Designing an antibody Fv against UPF0235 protein SULAZ_1705

The surface this antibody covers on the bacterial UPF0235 protein SULAZ_1705 includes a helix bearing acidic side chains, the loop and basic helical stretch that follow it, and hydrophobic residues on nearby strands.

Target sequence: MRIKVKVKPGSSKNEVKKIEENFYEVRCTTIPEKGKANDKVIELMSEYLDVPKSRIKIIKGHSSREKEIEIE

Starting Fv: VH: QVQLVQSGAEVKKPGSSVKVSCKASGGTFSTSIIHWVRQAPGQGLEYLGYITLEINFINYNEKFKGRVTITADKSTSTAYMELSSLRSEDTAVYYCARRGADFSYIEHLYWGQGTMVTVSS VL: DVVMTQSPLSLPVTLGQPASISCRSSQSLLDSNGNNHLYWFQQRPGQSPRRLIYKGSNRVSGVPDRFSGSGSGTDFTLKISRVEAEDVGVYYCMQSYEDPRTFGQGTKLEIK

This is the structural model for those sequences.
Amino acid sequence: MRIKVKVKPGSSKNEVKKIEENFYEVRCTTIPEKGKANDKVIELMSEYLDVPKSRIKIIKGHSSREKEIEIE
Amino acid sequence: QVQLVQSGAEVKKPGSSVKVSCKASGGTFSTSIIHWVRQAPGQGLEYLGYITLEINFINYNEKFKGRVTITADKSTSTAYMELSSLRSEDTAVYYCARRGADFSYIEHLYWGQGTMVTVSS
Amino acid sequence: DVVMTQSPLSLPVTLGQPASISCRSSQSLLDSNGNNHLYWFQQRPGQSPRRLIYKGSNRVSGVPDRFSGSGSGTDFTLKISRVEAEDVGVYYCMQSYEDPRTFGQGTKLEIK
């Protein structure tokens, strides 16, 4: 299962919004920092989908605000 | 406001199958996550699996290897759990549970009333 | 699978006295973001379970403040500061750190 994510760091709150089928906007309060933004994206998606973090992997866009995640 | 109503008790013979229904009301079903848990008489809780309806992701506890099938019908707001090749040790109350549909979804978990399934020869 | 071990399994308590239930996991439930993927449930006699505590220490809205969760990593505690008659039932911890989600064996709280 593959999902696209657009990340908005430095937001006023942590939030996941569905933009369209298999495409989500993830707002993070975290300032962009090596590794921390990706961990926060995985956390927020895990909470939103109620799927353990271990099933969620970023497969594209590790350094980009536009990411692709895989749920397996 | 969220309510889950399960199908009635069933008595089954070994080797047969049972399909338990879980009808949801309140909140948005198509974005729900439905969990299935069972409890043998006098025993603890045991997790069967879940379905994340928004993305149609399903996970099964491998302990039940191919015997459990979880499905849902969005048009009737009903989730189903089917257990095949029934054994006497499958005698249990089967529960569905659903988390909240709004931003408090981390906090709340709502449970159905339970469905007793008795497997006896 | 993550093994969840509760103690005690039977907990007789005098009304108005405190109660404490321990839960240990076979691996850490603390993630890289500081969240503990540990939940507490109460099952009253003849009823479905209900969630009391989420993410290790957060009380679900509507749960009396005499209930509190604490601990981190592998060791967690549910405390009831003053046990009331309505608290009789079985208490379960559960982890959601990885699939399959797993429960502790349960702790039966009784009034003695």
């Amino acid at each position: 299962m593959r999902i696209k994510v657009k990340v908005k760091p430095g937001s006023s709150k942590n939030e996941v919004k569905k933009i369209e089928e298999n495409f989500y906007e993830v707002r993070c309060t975290t300032i962009p920092e090596k590794g921390k933004a990706n961990d926060k994206v995985i956390e927020l998606m895990s909470e939103y989908l109620d799927v353990p973090k271990s099933r969620i992997k970023i497969i594209k866009g590790h350094s980009s605000r536009e990411k692709e995640i895989e749920i397996e | 406001q969220v309510q889950l109503v399960q199908s009635g008790a069933e008595v089954k013979k070994p080797g047969s199958s049972v399909k338990v229904s879980c009808k949801a009301s309140g909140g948005t079903f198509s974005t729900s996550i439905i969990h299935w848990v069972r409890q043998a008489p006098g025993q603890g809780l045991e997790y069967l699996g879940y379905i994340t309806l928004e993305i149609n992701f399903i996970n099964y506890n491998e302990k039940f290897k191919g015997r459990v099938t979880i499905t849902a019908d969005k048009s009737t707001s009903t989730a189903y759990m089917e257990l095949s090749s029934l054994r006497s040790e499958d005698t249990a109350v089967y529960y569905c549970a659903r988390r909240g549909a709004d931003f408090s979804y981390i906090e709340h978990l709502y449970w159905g009333q339970g469905t007793m399934v008795t497997v006896s020869s | 699978d993550v093994v969840m071990t509760q103690s005690p399994l039977s907990l007789p308590v005098t009304l108005g006295q405190p109660a404490s239930i321990s839960c240990r996991s076979s691996q850490s439930l603390l993630d890289s973001n500081g969240n503990n993927h540990l939940y507490w449930f109460q099952q009253r006699p003849g009823q479905s379970p209900r969630r009391l505590i989420y993410k290790g220490s957060n009380r679900v809205s509507g749960v009396p403040d005499r209930f509190s969760g604490s601990g981190s990593g592998t060791d967690f505690t549910l405390k009831i500061s003053r046990v009331e008659a309505e608290d009789v039932g079985v208490y379960y911890c559960m982890q959601s750190y990885e699939d399959p989600r797993t429960f502790g064996q349960g702790t039966k709280l009784e009034i003695k």

Nothing here is measured; all structures and outcomes are computed predictions. Numbering is sequential along each chain, and binder residues are marked heavy or light. Each variant is made from, and compared with, the best design so far, called the incumbent.

1. Problem: Which direction does binding move with light N33K? Solution: Downward, in the prediction. Light Asn33 rests against target Asp39 and Glu43 and hydrogen-bonds to Lys53. Lysine still reaches Glu43 but sits near target Lys40, and light Asp31 loses its salt bridge to Lys53. Repulsion between the lysines may unsettle this loop.

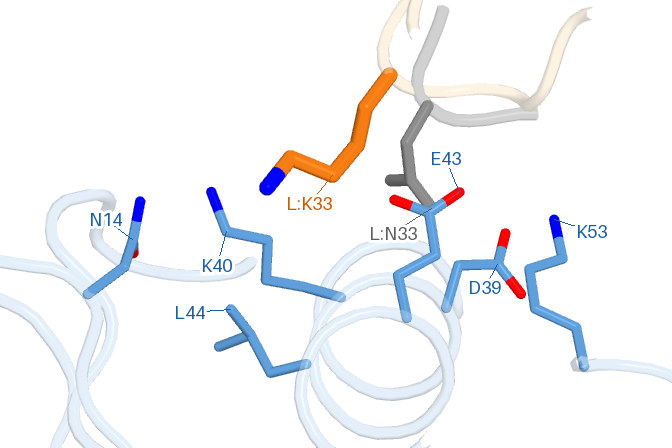
Light N33K, with the old side chain gray, the new one orange, and target residues including Asp39, Lys40, Glu43 and Lys53 blue. In every panel, a dashed line is a polar contact in that particular model; only those that persist from model to model count as bonds in the text.

2. Problem: Is heavy T52F enhancing, neutral or detrimental for affinity? Solution: It is predicted to be severely detrimental. Heavy Thr52, in CDR-H2, lies against target Leu49 and hydrogen-bonds to its backbone. With phenylalanine the complex cannot be modelled reliably, perhaps because the ring has no room.

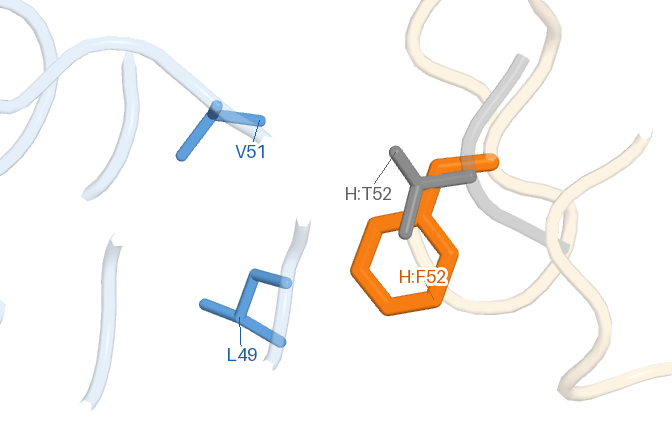
Heavy T52F beside target Leu49 and Val51.

3. Problem: Where does heavy F57L land relative to the incumbent? Solution: On par, so it is not kept. Heavy Phe57 spans target Val51, Arg55, Ile71 and Glu72, whereas leucine reaches only Val51. The ring's wider coverage appears dispensable.

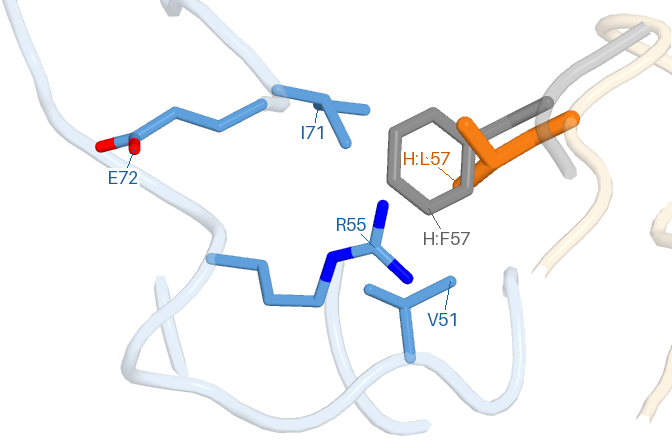
Heavy F57L with target Val51, Arg55, Ile71 and Glu72.

4. Problem: Does heavy F103I help or harm binding? Solution: It helps predicted binding and is carried forward. Heavy Phe103, in CDR-H3, leans on target Glu15, while isoleucine finds no stable partner. A greasy ring may be a poor neighbor for a carboxylate, but the contacts alone do not explain the gain.

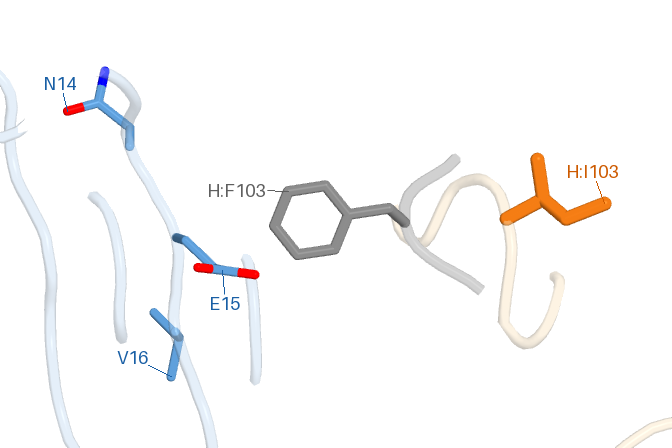
Heavy F103I near target Asn14, Glu15 and Val16.

5. Problem: How should light N35R rank against the incumbent? Solution: Below it. Light Asn35 hydrogen-bonds to target Glu43, and arginine forms salt bridges with Glu43 and Glu47. These attractive contacts leave the drop unexplained, although exposed charge pairs often barely repay the cost of shedding water.

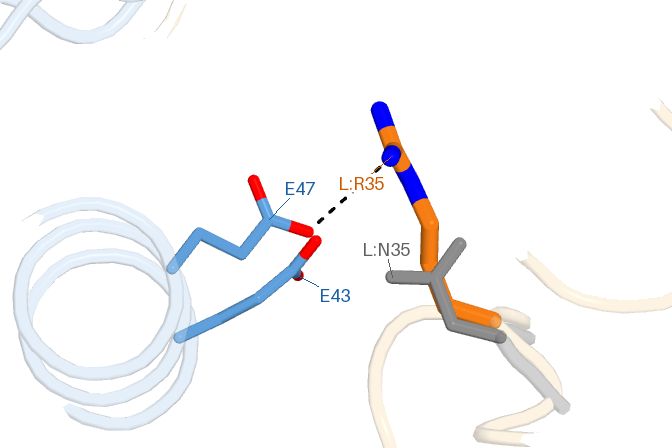
Light N35R with target Glu43 and Glu47.

6. Problem: Is heavy T52M a good or bad idea for binding? Solution: A bad one; predicted binding falls steeply. Threonine's fit against target Leu49 gives way to a complex too uncertain to interpret. Methionine is flexible, yet fares like phenylalanine, suggesting a size limit.

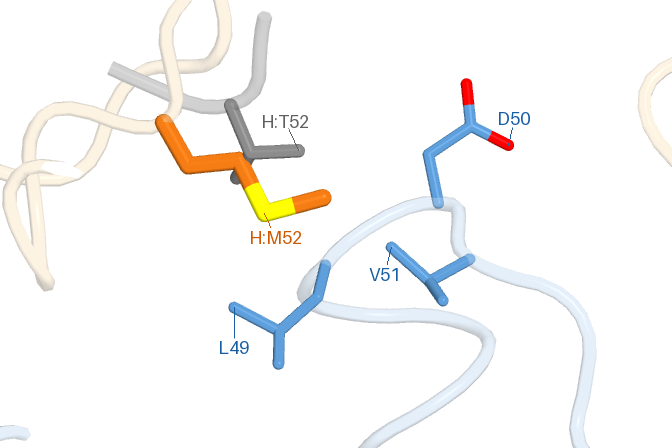
Heavy T52M beside target Leu49, Asp50 and Val51.

7. Problem: Which way does heavy R99Y move binding? Solution: Sharply downward, as modelled. Heavy Arg99, in CDR-H3, hydrogen-bonds to the backbone of target Glu47 and Tyr48 and lies against Asp50. The tyrosine variant yields no trustworthy arrangement. A neutral ring probably cannot replace arginine's positive charge and hydrogen-bond donors at this helix end.

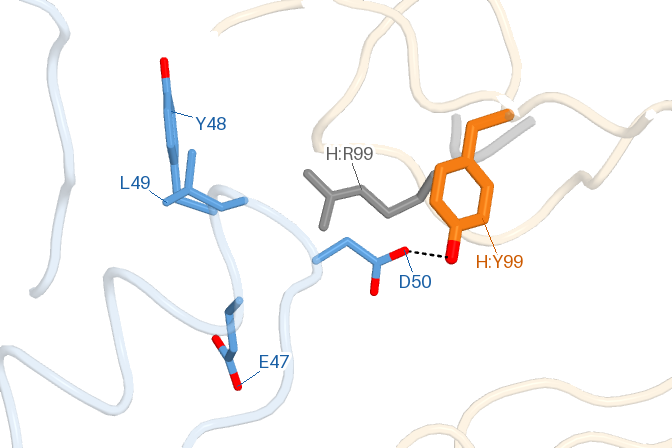
Heavy R99Y with target Glu47, Tyr48, Leu49 and Asp50.

8. Problem: How would you classify the effect of heavy G100F on affinity? Solution: Enhancing, by prediction, and it joins heavy F103I in the incumbent. Neither residue holds a contact with the target, but heavy Ile103 now settles against target Asn14, Glu15 and Glu47. Replacing flexible glycine may help indirectly by shaping CDR-H3.

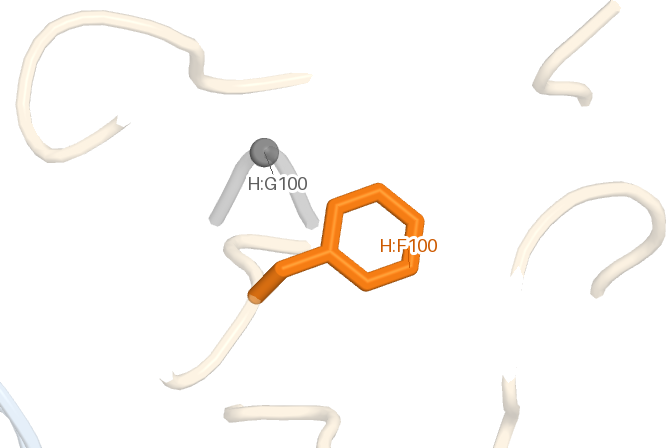
Heavy G100F, with the old binder laid onto the new pose and no target residue near enough to draw.

9. Problem: Where does heavy D102M stand beside the incumbent? Solution: About level, and it is set aside. Aspartate and methionine both merely graze target Tyr48. Heavy Ile103 gains contact with target Val16 and Leu44, while light Asn33 loses a hydrogen bond to target Glu43; these changes may cancel.

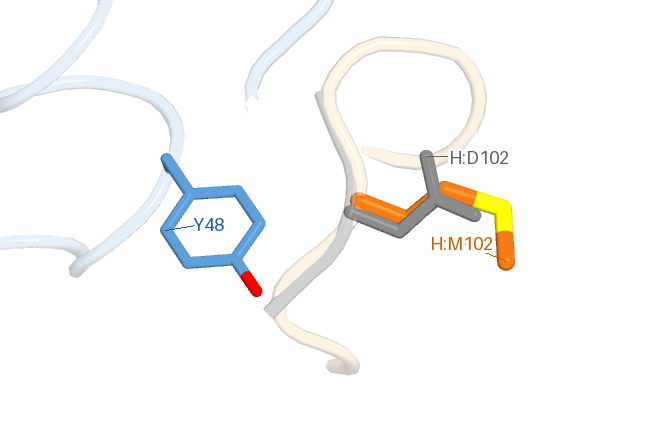
Heavy D102M near target Tyr48.

10. Problem: Put plainly, does heavy R99I help or harm? Solution: It greatly harms predicted binding. Arginine's hydrogen bonds to the target backbone vanish, along with the salt bridge it now makes to target Asp50, which isoleucine only brushes. As with tyrosine, the likely cause is the loss of this polar network.

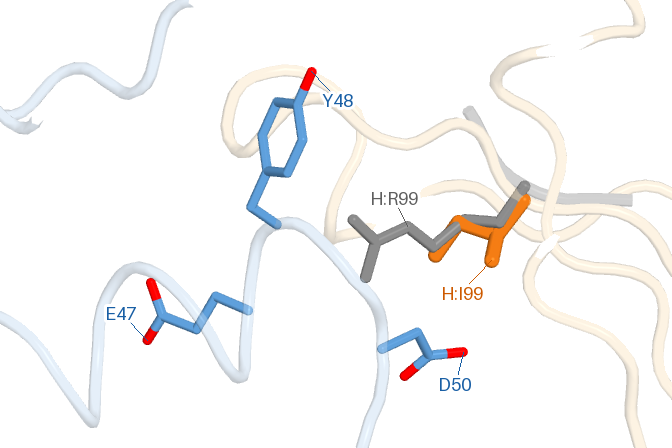
Heavy R99I with target Glu47, Tyr48 and Asp50.

11. Problem: What rank does heavy N56S earn? Solution: Level with the incumbent, which stays. Asparagine and serine each make only glancing contact with target Met1, so this exchange of small polar residues probably puts little at stake.

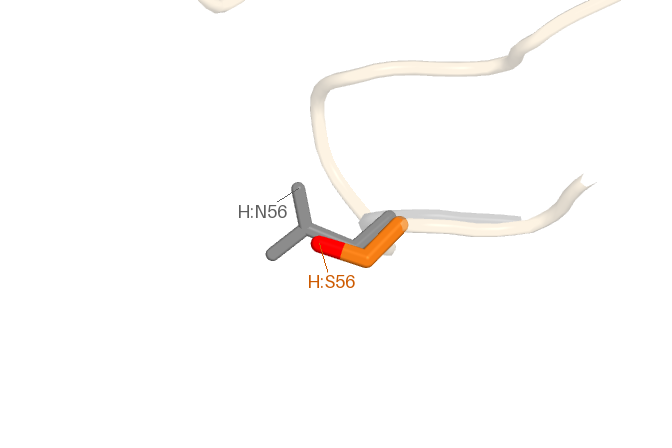
Heavy N56S, with no target residue close enough to show.

12. Problem: Heavy T52V: good idea or bad? Solution: Good; predicted affinity rises, and the substitution is kept. Valine stays against target Leu49 but gives up threonine's hydrogen bond, while heavy Asp102 gains a backbone-to-backbone hydrogen bond with target Tyr48. Unlike phenylalanine and methionine, valine preserves threonine's compact, branched shape, and its extra methyl may suit leucine better than a hydroxyl does.

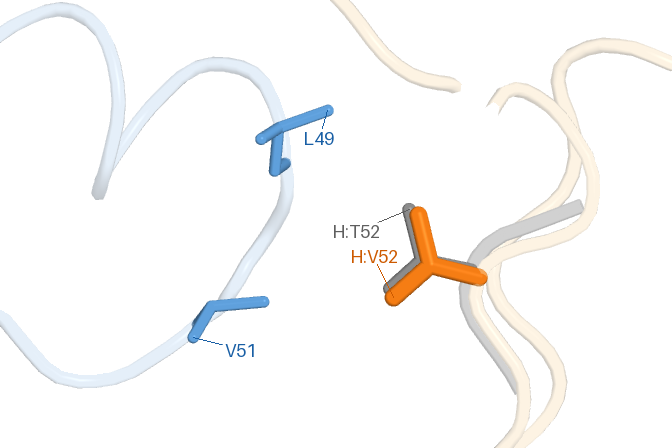
Heavy T52V beside target Leu49 and Val51.

13. Problem: Where does binding go with heavy F57W? Solution: Nowhere; the prediction stays flat and phenylalanine remains. Both rings cover target Met1, Val51, Arg55, Ile71 and Glu72. Together with the leucine variant, this suggests a patch that accepts hydrophobic side chains of various sizes.

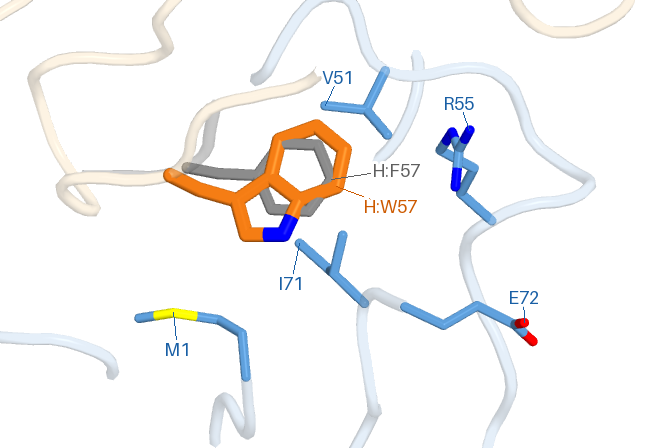
Heavy F57W with target Met1, Val51, Arg55, Ile71 and Glu72.

14. Problem: Is heavy E107R enhancing, neutral or detrimental? Solution: Neutral for computed affinity, so it is not adopted. Heavy Glu107 has no lasting target contact, whereas arginine pairs with target Glu47. Heavy Asp102 meanwhile stops resting against target Tyr48, which may offset the new salt bridge.

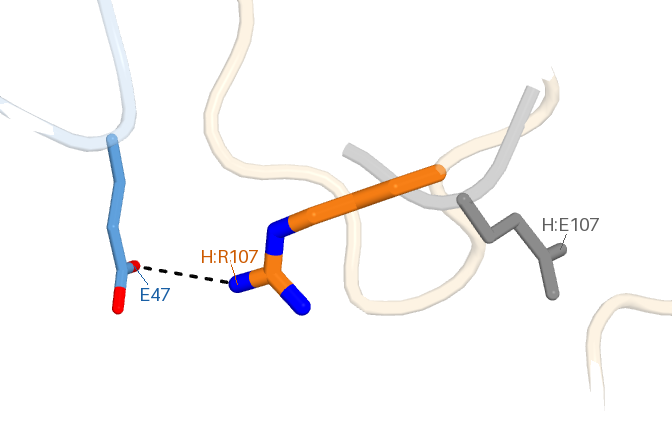
Heavy E107R near target Glu47.

15. Problem: Where does light N35R land when made on the present incumbent? Solution: On par, and asparagine stays. The hydrogen bond to target Glu43 is exchanged for a salt bridge to Glu47, while light Lys55 loses its own bridge to that residue. In neither background does arginine's charge pairing bring a net benefit.

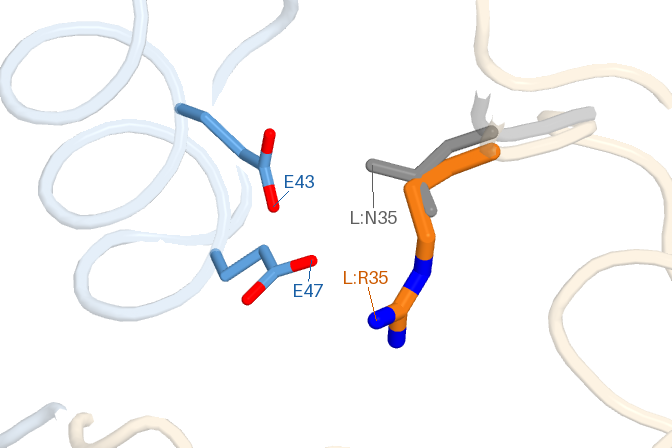
Light N35R beside target Glu43 and Glu47.

16. Problem: Does light G56A help or harm binding? Solution: Neither, really, in the prediction, so glycine is retained. This CDR-L2 position does not engage the target with either residue. A hydrogen bond appears between heavy Asn59 and target Arg55, without evident benefit.

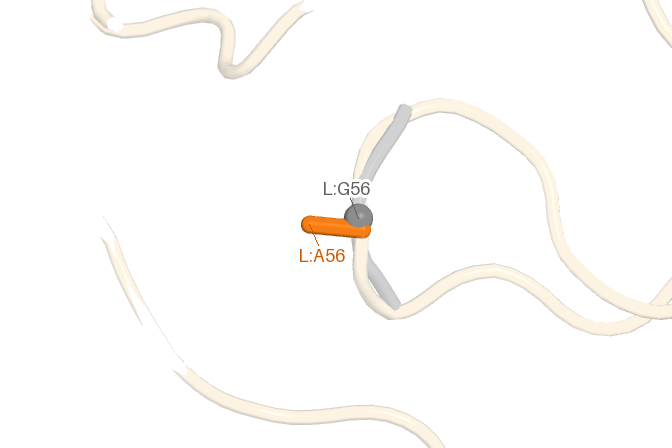
Light G56A, with no target residue within drawing range.

17. Problem: How does heavy Y105S rank against the incumbent? Solution: Level with it, and it is not taken up. Heavy Tyr105 touches target Glu47 and Tyr48 in the starting design but has no persistent contact in the incumbent, and neither does serine. Heavy Ile103 shifts from target Asn14 and Glu47 to Glu15 and Val16, apparently an even trade.

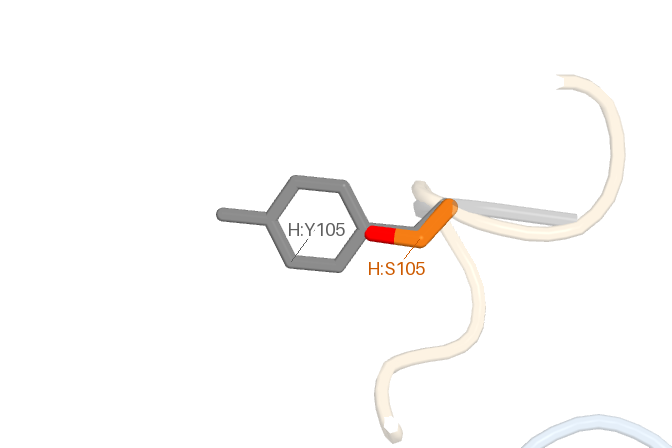
Heavy Y105S, with no target residue near enough to appear.

The best design overall is variant 12, which carries heavy T52V/G100F/F103I. It ranks far above the start, and its interface is predicted with confidence.

Final Fv: VH: QVQLVQSGAEVKKPGSSVKVSCKASGGTFSTSIIHWVRQAPGQGLEYLGYIVLEINFINYNEKFKGRVTITADKSTSTAYMELSSLRSEDTAVYYCARRFADISYIEHLYWGQGTMVTVSS VL: DVVMTQSPLSLPVTLGQPASISCRSSQSLLDSNGNNHLYWFQQRPGQSPRRLIYKGSNRVSGVPDRFSGSGSGTDFTLKISRVEAEDVGVYYCMQSYEDPRTFGQGTKLEIK

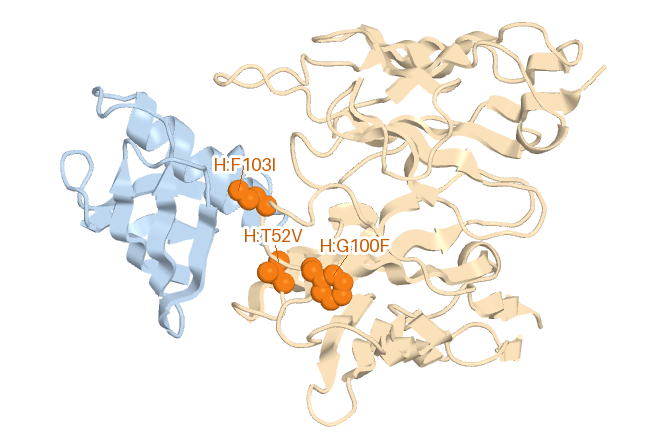
The whole final complex, with the target pale blue, the binder pale orange and the side chains of heavy T52V/G100F/F103I as orange spheres.

What does this target want from a binder? The predictions favor arginine at heavy 99, bonding to the backbone of target Glu47 and Tyr48 and pairing with Asp50, and a compact, nonpolar valine at heavy 52 against target Leu49. In CDR-H3 they prefer isoleucine to phenylalanine at heavy 103, and phenylalanine to glycine at heavy 100, possibly for loop shape. Heavy 57 accepts leucine, phenylalanine or tryptophan over target Val51, and neutral asparagines at light 33 and 35 suit target Glu43.

Other contacts appear in both the starting and final designs, though no variant tests them. Heavy His35 and light Arg101 hold target Asp50, heavy Glu54 hydrogen-bonds to target Tyr24 and Tyr48, and light Asp31 and Asp99 pair with target Lys53 and Arg55, respectively.

The predictions argue against bulk at heavy 52, against replacing heavy Arg99, and against a positive charge beside target Lys40. They also give no reward for adding arginines that reach target Glu43 or Glu47, even when the salt bridges form.